Reading the interface between a nanobody and an HxlR family regulator

The target, a bacterial transcriptional regulator of the HxlR family, has this sequence: MATQQKSLCPINLALEVFGDRWSLLIVRDMMFAGKRHFREFLQSEEGISSNILTERLGKLVECGVLGKTDDPTHKQKAIYSLTPMGIDLLPVVTQIGIWGRKHTAATKASGAPAAALEKGGPPLQKKMRASLRKAHLGRADTA

The starting nanobody has this sequence: QVQLVESGGGLVQPGRSLRLSCAASGYLSNVLYMAWYRQAPGKQRELVASIILDEYTYYADSVKGRFTISRDNGKNTVYLQMNSLKPEDTAVYYCNVFNSRYWGQGTQVTVSS

Here is the predicted structure of the unmutated complex.
């Protein structure tokens, strides 16, 4: 049986990681809302189900976007962290927000964070990356 | 356990000032985005002001120029300085992080003569 050759286009490969409905929303919530625990992710306004959240968190850990520190007695106390690979999604989340503000039904209020990210530009991105590295990688300010 | 505790509300006359504060505890680190919301009786909760890190701010048009959001460096504590208060500012004020359905009890602000 012939196997279908997978596209090696970097855009396609990236979409295989985060091209679903939920993966970038989870990353967004970790970056902006400080969410680190399973039950915190369930509190998103988009209303992810626990079954979908379980599967998506597992995928993001397996592919290296997230790390997980388990509590073997309490699954919902596990701590999720962005890896360096995950932190590199900050520009992606930023540009999706900027695009969504301009081209979809976002209100002035709901689009305000994206407008601030666009106005703040590279200097803001650098400060946010440093803050995320400190928060998720410990005291490492280096790449 | 994440907790959001708002304080500083009260009853004041029009034209006066109040300073609200919010302590967000239970987070493992500083969050990038914090915001103030308010809800008047019979209305939906609305965004009043927000801040990314300690310097990139947004204000609703109804409060721009009168309210100032700020936060302490390295803490999940956010403030709202409310000057030139109007009866229309009467609401319960809440802080929150981005896109969270968990809310604290809020702090009541009442502006009336």
């Amino acid at each position: 049986m012939a196997t279908q050759q997978k596209s090696l286009c970097p855009i396609n490969l990236a979409l295989e990681v985060f091209g679903d409905r939920w993966s970038l929303l989870i990353v967004r919530d970790m970056m902006f809302a400080g969410k680190r625990h399973f039950r915190e992710f369930l509190q998103s306004e988009e209303g992810i189900s626990s079954n979908i959240l379980t599967e998506r968190l597992g995928k993001l850990v397996e592919c290296g976007v997230l790390g997980k520190t388990d509590d073997p007695t309490h699954k919902q106390k596990a701590i999720y962290s962005l890896t360096p690979m995950g932190i590199d999604l900050l520009p992606v989340v930023t540009q999706i927000g900027i695009w969504g503000r301009k081209h979809t039904a976002a209100t002035k209020a709901s689009g305000a964070p994206a407008a601030a990210l666009e106005k703040g530009g590279p200097p803001l991105q650098k400060k946010m990356r440093a803050s995320l590295r400190k928060a998720h990688l410990g005291r490492a300010d280096t790449a | 356990q994440v907790q959001l505790v708002e304080s500083g509300g009260g009853l004041v006359q029009p034209g006066r000032s109040l300073r609200l504060s919010c302590a967000a505890s239970g987070y493992l680190s500083n969050v990038l985005y914090m915001a103030w919301y308010r809800q008047a009786p019979g209305k939906q909760r609305e965004l009043v002001a927000s801040i990314i890190l300690d310097e990139y701010t947004y204000y609703a048009d109804s409060v721009k120029g009168r309210f100032t959001i700020s936060r302490d460096n390295g803490k999940n504590t956010v403030y709202l300085q409310m000057n030139s208060l109007k009866p229309e500012d009467t609401a319960v004020y809440y802080c929150n992080v981005f896109n969270s359905r968990y809310w604290g009890q809020g702090t009541q602000v009442t502006v009336s003569s």

Residues are numbered sequentially along each chain, without an antibody numbering scheme. The site on the target includes a helical, largely hydrophobic surface around M31, F32, A33, P113, L117, L124 and M128. Nearby are a patch formed by R36, H37 and I79, a polar stretch from Q43 to E46, and the lysines K108 and K127. All structures here are computed, and every outcome is judged from those models rather than measured. Each step makes one or more swaps in the binder and is compared with the template, the best design up to that point.

What does L28->E + R101->W do to the starting design? The pair is expected to hurt. In CDR1, L28 rests on the target's R36, H37 and I79. Glutamate loses I79 and brings its negative charge close to the target's D71. In CDR3, tryptophan still lies against target residues Q43 to E45, but the hydrogen bonds that R101 makes to the backbone of L42 to S44 disappear. Either swap could be responsible.

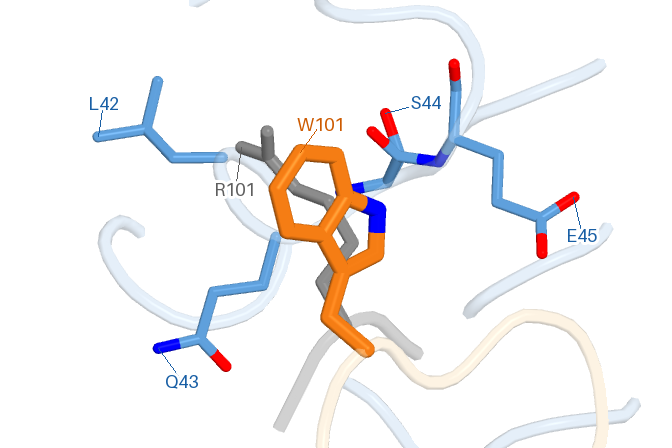
R101->W beside target L42, Q43, S44 and E45, with the old side chain gray, the new one orange and target residues blue. Here and below, any dashes link polar atoms that lie close in one sampled model; some don't hold up in repeat predictions, and the text doesn't count them.

How does N99->S fare? It is predicted to bind about as well as the template, which stays. N99 in CDR3 touches the target's R28 and E45 and hydrogen-bonds to E46. The shorter serine only grazes R28 and E45, while the binder's V2 picks up a contact with target E40. The asparagine's interactions appear to count for little, or to be easily offset.

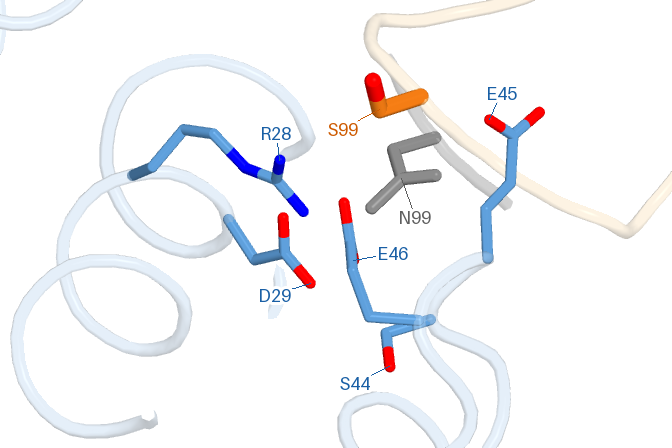
N99->S with target R28, E45 and E46.

And if the swaps are N99->S + R101->M? Again the prediction is essentially unchanged. This time S99 hydrogen-bonds to the target's R28. Methionine at 101 keeps only a contact with target Q43, giving up arginine's hydrogen bonds, and binder V31 leaves target G34. Those bonds look dispensable in this setting, a caution against blaming their loss for the first step's result.

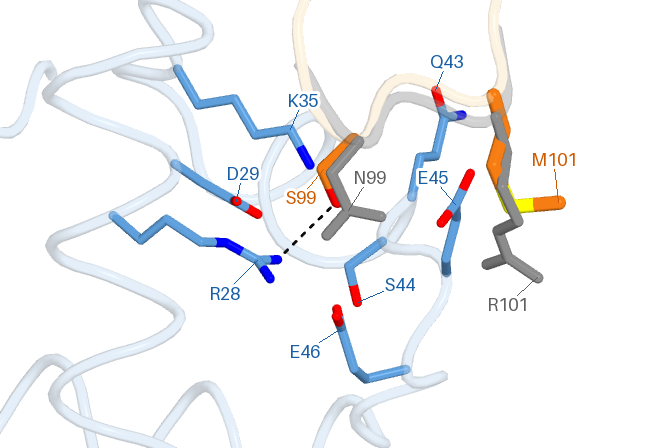
N99->S + R101->M with target R28, Q43, S44 and E45.

Where does L53->M + N99->K leave the design? It comes out level with the template in silico. Methionine in CDR2 keeps leucine's contacts with the target's K127 and M128 and reaches S131 too. K99 forms a salt bridge and a backbone hydrogen bond with target E45, but the bond to E46 goes, as do bonds from binder R101 to the backbone of target L42 and Q43. Gains and losses may cancel, and neither swap is kept.

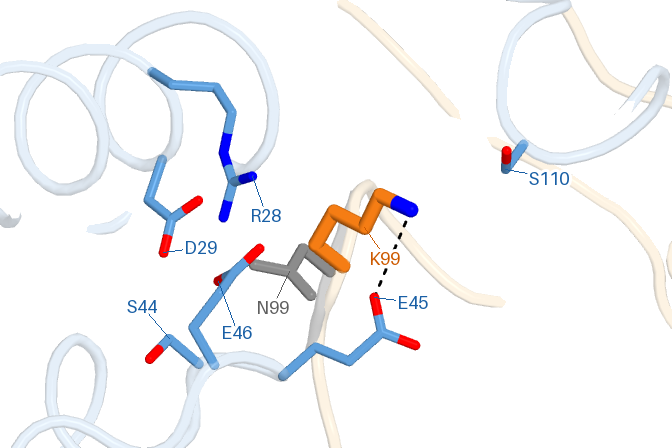
N99->K with target R28, E45 and E46.

What follows from L32->Y + Y58->R? This variant is predicted to bind more weakly. L32 in CDR1 sits among the target's M31, F32, M128 and L132, a hydrophobic setting well suited to leucine. Tyrosine adds S131 and a hydrogen bond to the L132 backbone but loses F32. In CDR2, arginine at 58 moves from target A112 to A115 and A116. The binder's L28 also loses target R36 and I79, and its S29 loses A135. The larger ring may displace CDR1, though the swaps cannot be judged separately.

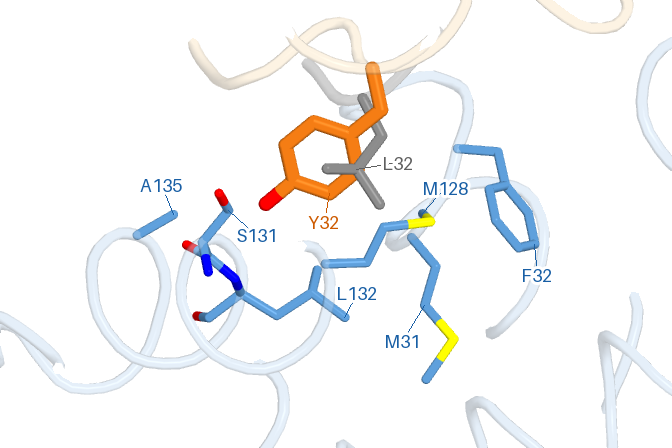
L32->Y with target M31, F32, M128, S131 and L132.

Does Y102->P make a difference? It outperforms the template in silico and takes its place. Both tyrosine and proline merely brush the target's Q43 from the end of CDR3. Elsewhere, binder V31 leaves target G34, N99 leaves target R28, and R101 loses its bond to the target's L42 backbone, so contacts do not explain the gain. Proline restricts the backbone and might steady the loop, but that is conjecture.

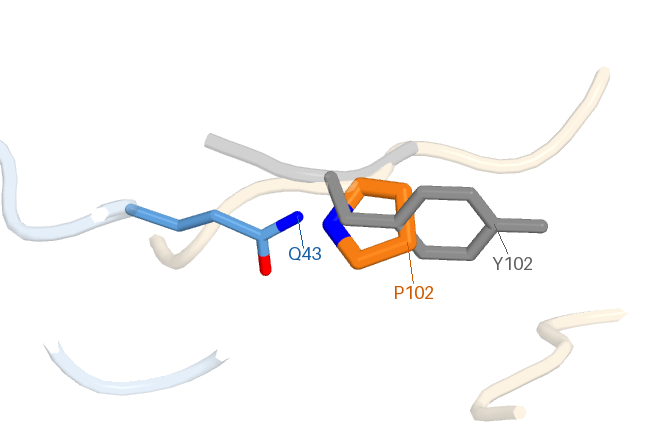
Y102->P beside target Q43.

With P102 in place, what is the effect of F98->E + S100->E? It is expected to hurt badly. F98 in CDR3 lies against the target's R28, F32, A33 and P113. Glutamate retains only A33 and sits near the negative D29. E100, replacing a serine that has little contact, makes salt bridges with target R28 and K35 but also approaches D29 and E46. Binder R101 loses its packing against target Q43. Lost hydrophobic contact and charge repulsion probably outweigh the new bridges on this surface of mixed charge.

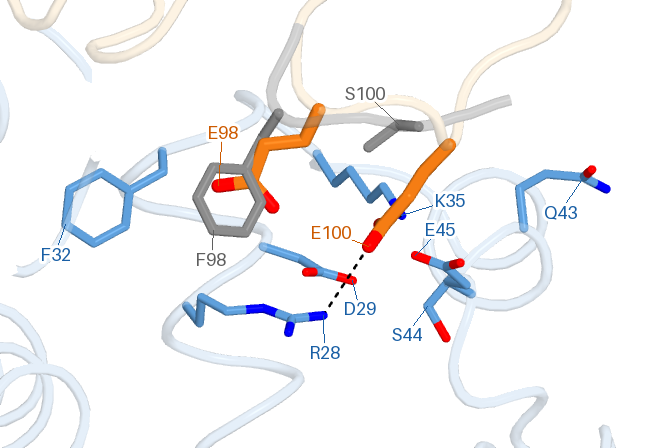
F98->E + S100->E with target R28, D29, F32 and K35.

How does the design respond to L28->F? It underperforms in silico. Phenylalanine keeps the target's R36 and I79 and reaches P72, but loses H37. Both side chains are hydrophobic and this is the only swap, so shape is the likely cause: a flat ring seems to fit the patch less well than branched leucine.

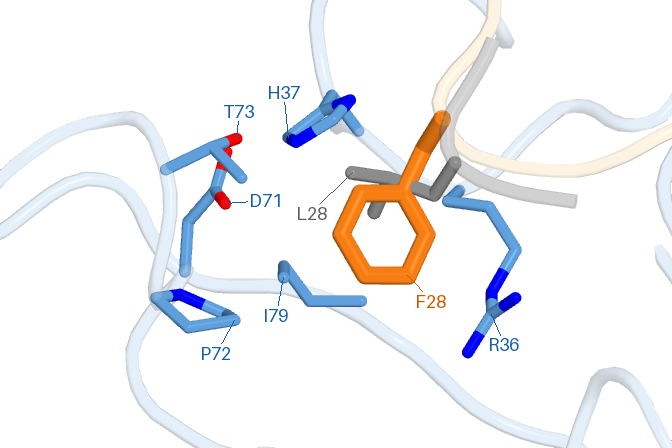
L28->F with target R36, H37, P72 and I79.

What about L32->Y + L53->P? The model predicts weaker binding. Y32 touches the target's F32 and M128 and makes a backbone hydrogen bond with F32, but loses M31 and L132. Proline at 53 gives up target K127 and M128 and scarcely reaches L124. The salt bridge to K127 passes from binder E55 to D54, and binder Y56 gains target A116. Both swaps thin the hydrophobic contacts, which may explain the result. Tyrosine at 32 has now appeared in two unfavorable pairs, though never alone.

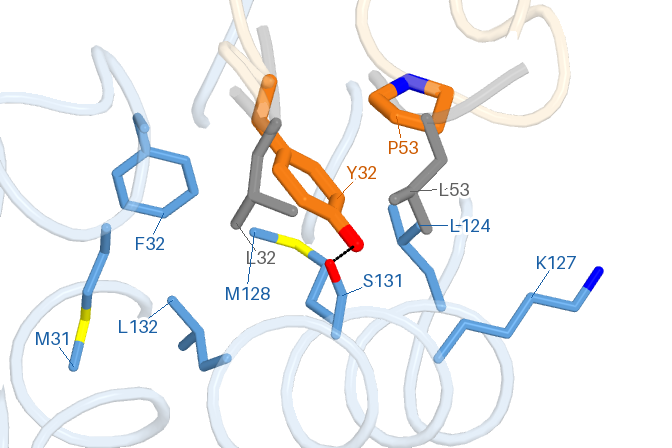
L32->Y + L53->P with target M31, F32, L124, K127, M128 and L132.

What happens with N30->F + F98->L? The design is predicted to bind more tightly and becomes the template. N30 in CDR1 has no stable contact, and phenylalanine there only skims the target's S131. L98 keeps target R28 and A33 while giving up F32 and P113. Meanwhile, binder L53 gains target L124, and S100 hydrogen-bonds to target K35 and the Q43 backbone. A smaller hydrophobic residue at 98 may let CDR3 settle differently, but neither swap can take sole credit. The aromatic ring at 98 is evidently not required.

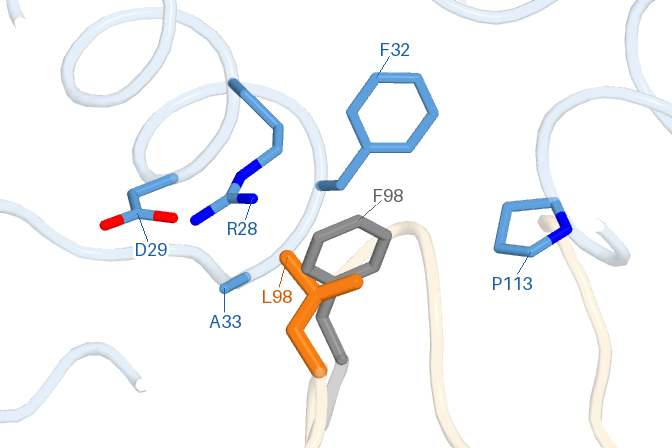
F98->L with target R28, F32, A33 and P113.

On this template, what does L28->F do? Once more it is expected to hurt. The ring holds the target's R36 and I79 and again misses H37. Binder S29 loses target A135 and L53 loses target L124, although binder L32 gains a backbone hydrogen bond with target F32. The same outcome in two backgrounds strengthens the inference that leucine's shape matters.

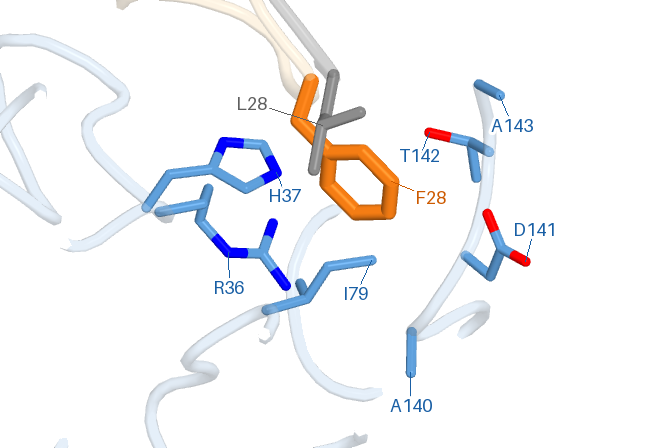
L28->F with target R36, H37 and I79.

How does F30->N + R101->K compare? It underperforms the template in silico. Restoring asparagine at 30 removes the faint contact with the target's S131. Lysine keeps the positive charge at 101 and still touches target Q43, but lacks the hydrogen bonds to L42 and Q43 that arginine makes in this template. Binder S100 loses its bonds to target K35 and Q43, while L32 gains the backbone bond with target F32. The cost could come from a loosened CDR3 or from removing F30, especially as methionine at 101 is tolerated in an earlier pair.

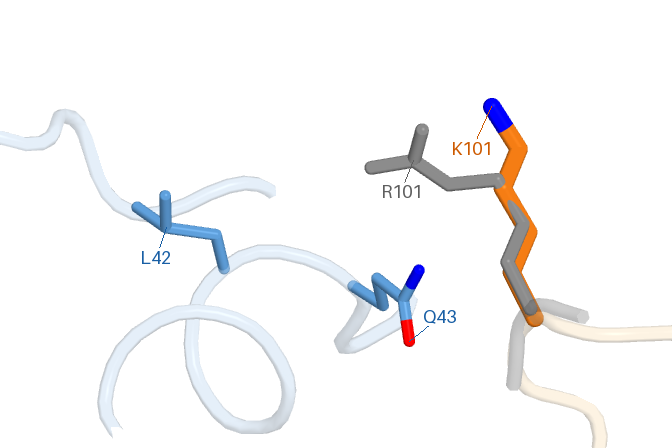
R101->K with target L42 and Q43.

What is the result of L28->H + E55->D? Binding is predicted to weaken. Histidine stays against the target's R36 and H37 but loses I79. Binder S29 leaves target A135, and L32 gains the backbone bond with target F32. In CDR2, the shorter aspartate preserves the salt bridge from position 55 to target K127. That makes the polar ring at 28 the likelier cause, although it is not tested alone.

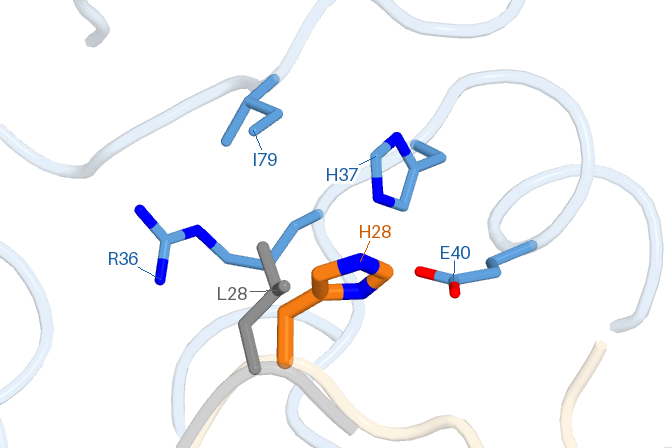
L28->H with target R36, H37 and I79.

Can a swap between isomers, I52->L, matter? It is expected to help, and L52 is carried into the new template. Isoleucine at this CDR2 position touches the target's L117 and M128. Leucine, which branches one carbon farther from the backbone, keeps both and also reaches F32, plausibly filling the hydrophobic surface more closely. Binder S100 loses its bond to target Q43. Binder L32 gains the backbone bond with target F32, but that also appears in unfavorable variants, so side-chain fit is the better explanation.

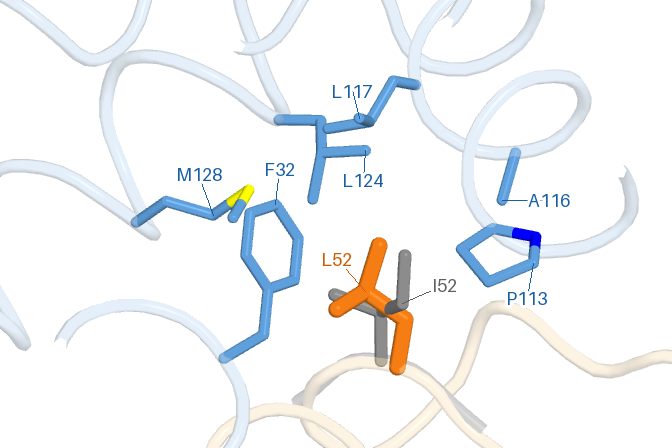
I52->L with target F32, L117 and M128.

What does L28->S do here? The variant is predicted to bind much more weakly. Small, polar serine retains only the target's R36, abandoning H37 and I79. Binder S29 loses target A135, and added packing between binder L32 and target F32 does not compensate. Every replacement tried at 28 loses H37, I79 or both, suggesting that leucine's value lies in spanning the whole patch.

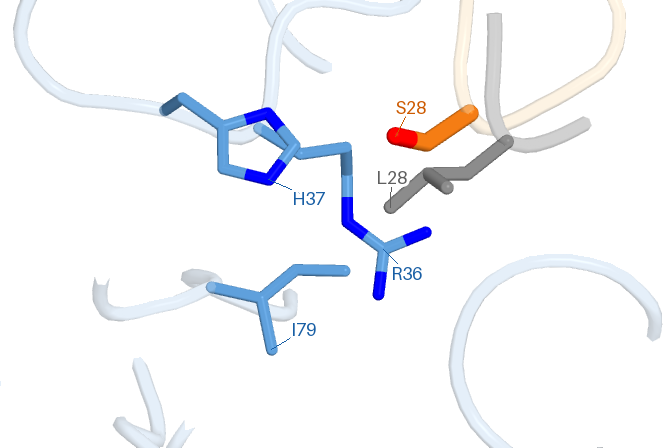
L28->S with target R36, H37 and I79.

How does Y58->N + N99->A turn out? It underperforms by a wide margin in silico. In this template Y58 stretches across the target's K108, A109 and A112, whereas asparagine reaches only A112. Alanine at 99 loses the hydrogen bond to target E45 and hardly touches it. The backbone bond between binder L32 and target F32 also goes. Since position 99 has tolerated other residues, losing the broad tyrosine ring is the more plausible cause, though alanine may contribute.

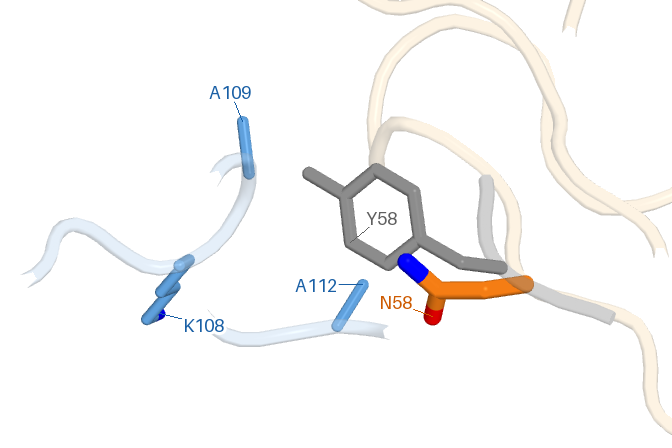
Y58->N with target K108, A109 and A112.

What does N99->S do on the same template? Predicted binding is about the same, and the template stays. Serine still rests against the target's E45 but does not make asparagine's hydrogen bond. That bond therefore seems to add little, which points further toward Y58 in the previous step without proving it.

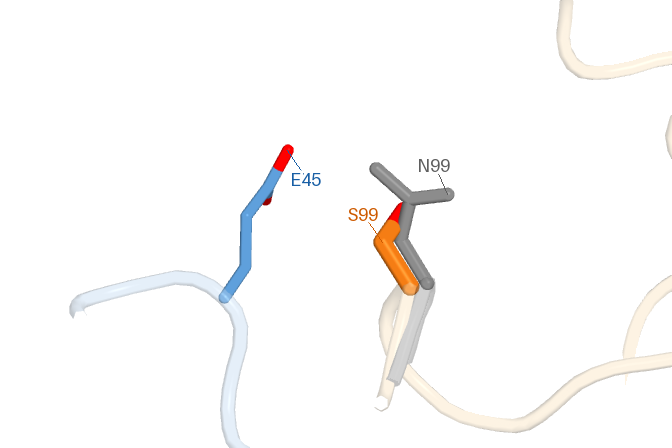
N99->S beside target E45.

The best design overall carries N30->F + I52->L + F98->L + Y102->P. It is predicted to bind far more tightly than the starting nanobody, and its interface is modelled with confidence. Its sequence is: QVQLVESGGGLVQPGRSLRLSCAASGYLSFVLYMAWYRQAPGKQRELVASILLDEYTYYADSVKGRFTISRDNGKNTVYLQMNSLKPEDTAVYYCNVLNSRPWGQGTQVTVSS

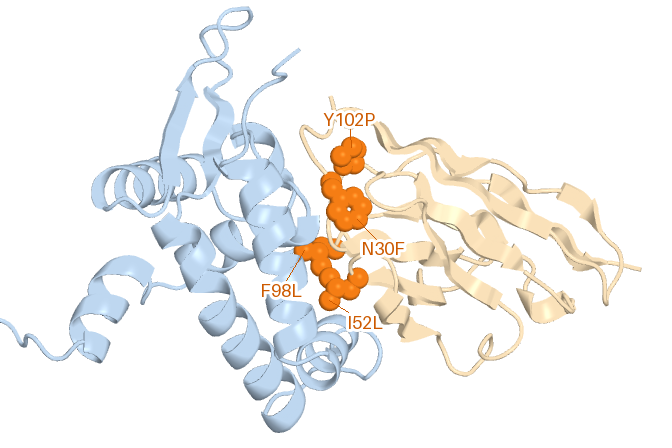
The whole final complex, with the target pale blue, the binder pale orange and the side chains that differ from the start as orange spheres.

For this target, the predictions favor closely fitted hydrophobic side chains. The clearest cases are leucine at binder position 28, spanning target R36, H37 and I79, and leucine at 52, meeting target F32, L117 and M128. With evidence only from paired swaps, they also favor leucine at 32 against target M31, M128 and L132, leucine or methionine at 53 near target K127 and M128, and tyrosine at 58 over target K108 to A112. Leucine at 98 and phenylalanine at 30 are favored together, and proline at 102 is favored for reasons the contacts do not reveal.

The polar contacts appear more forgiving. Binder position 99 accepts asparagine or serine, and either glutamate or aspartate at 55 can bridge to target K127. Arginine at 101 is a sensible default, though its hydrogen bonds are not always needed. The predictions argue against aromatic, small or polar replacements at 28, and against paired glutamates at 98 and 100 near the target's D29 and E46. More tentatively, they disfavor tyrosine at 32, proline at 53 and giving up the ring at 58.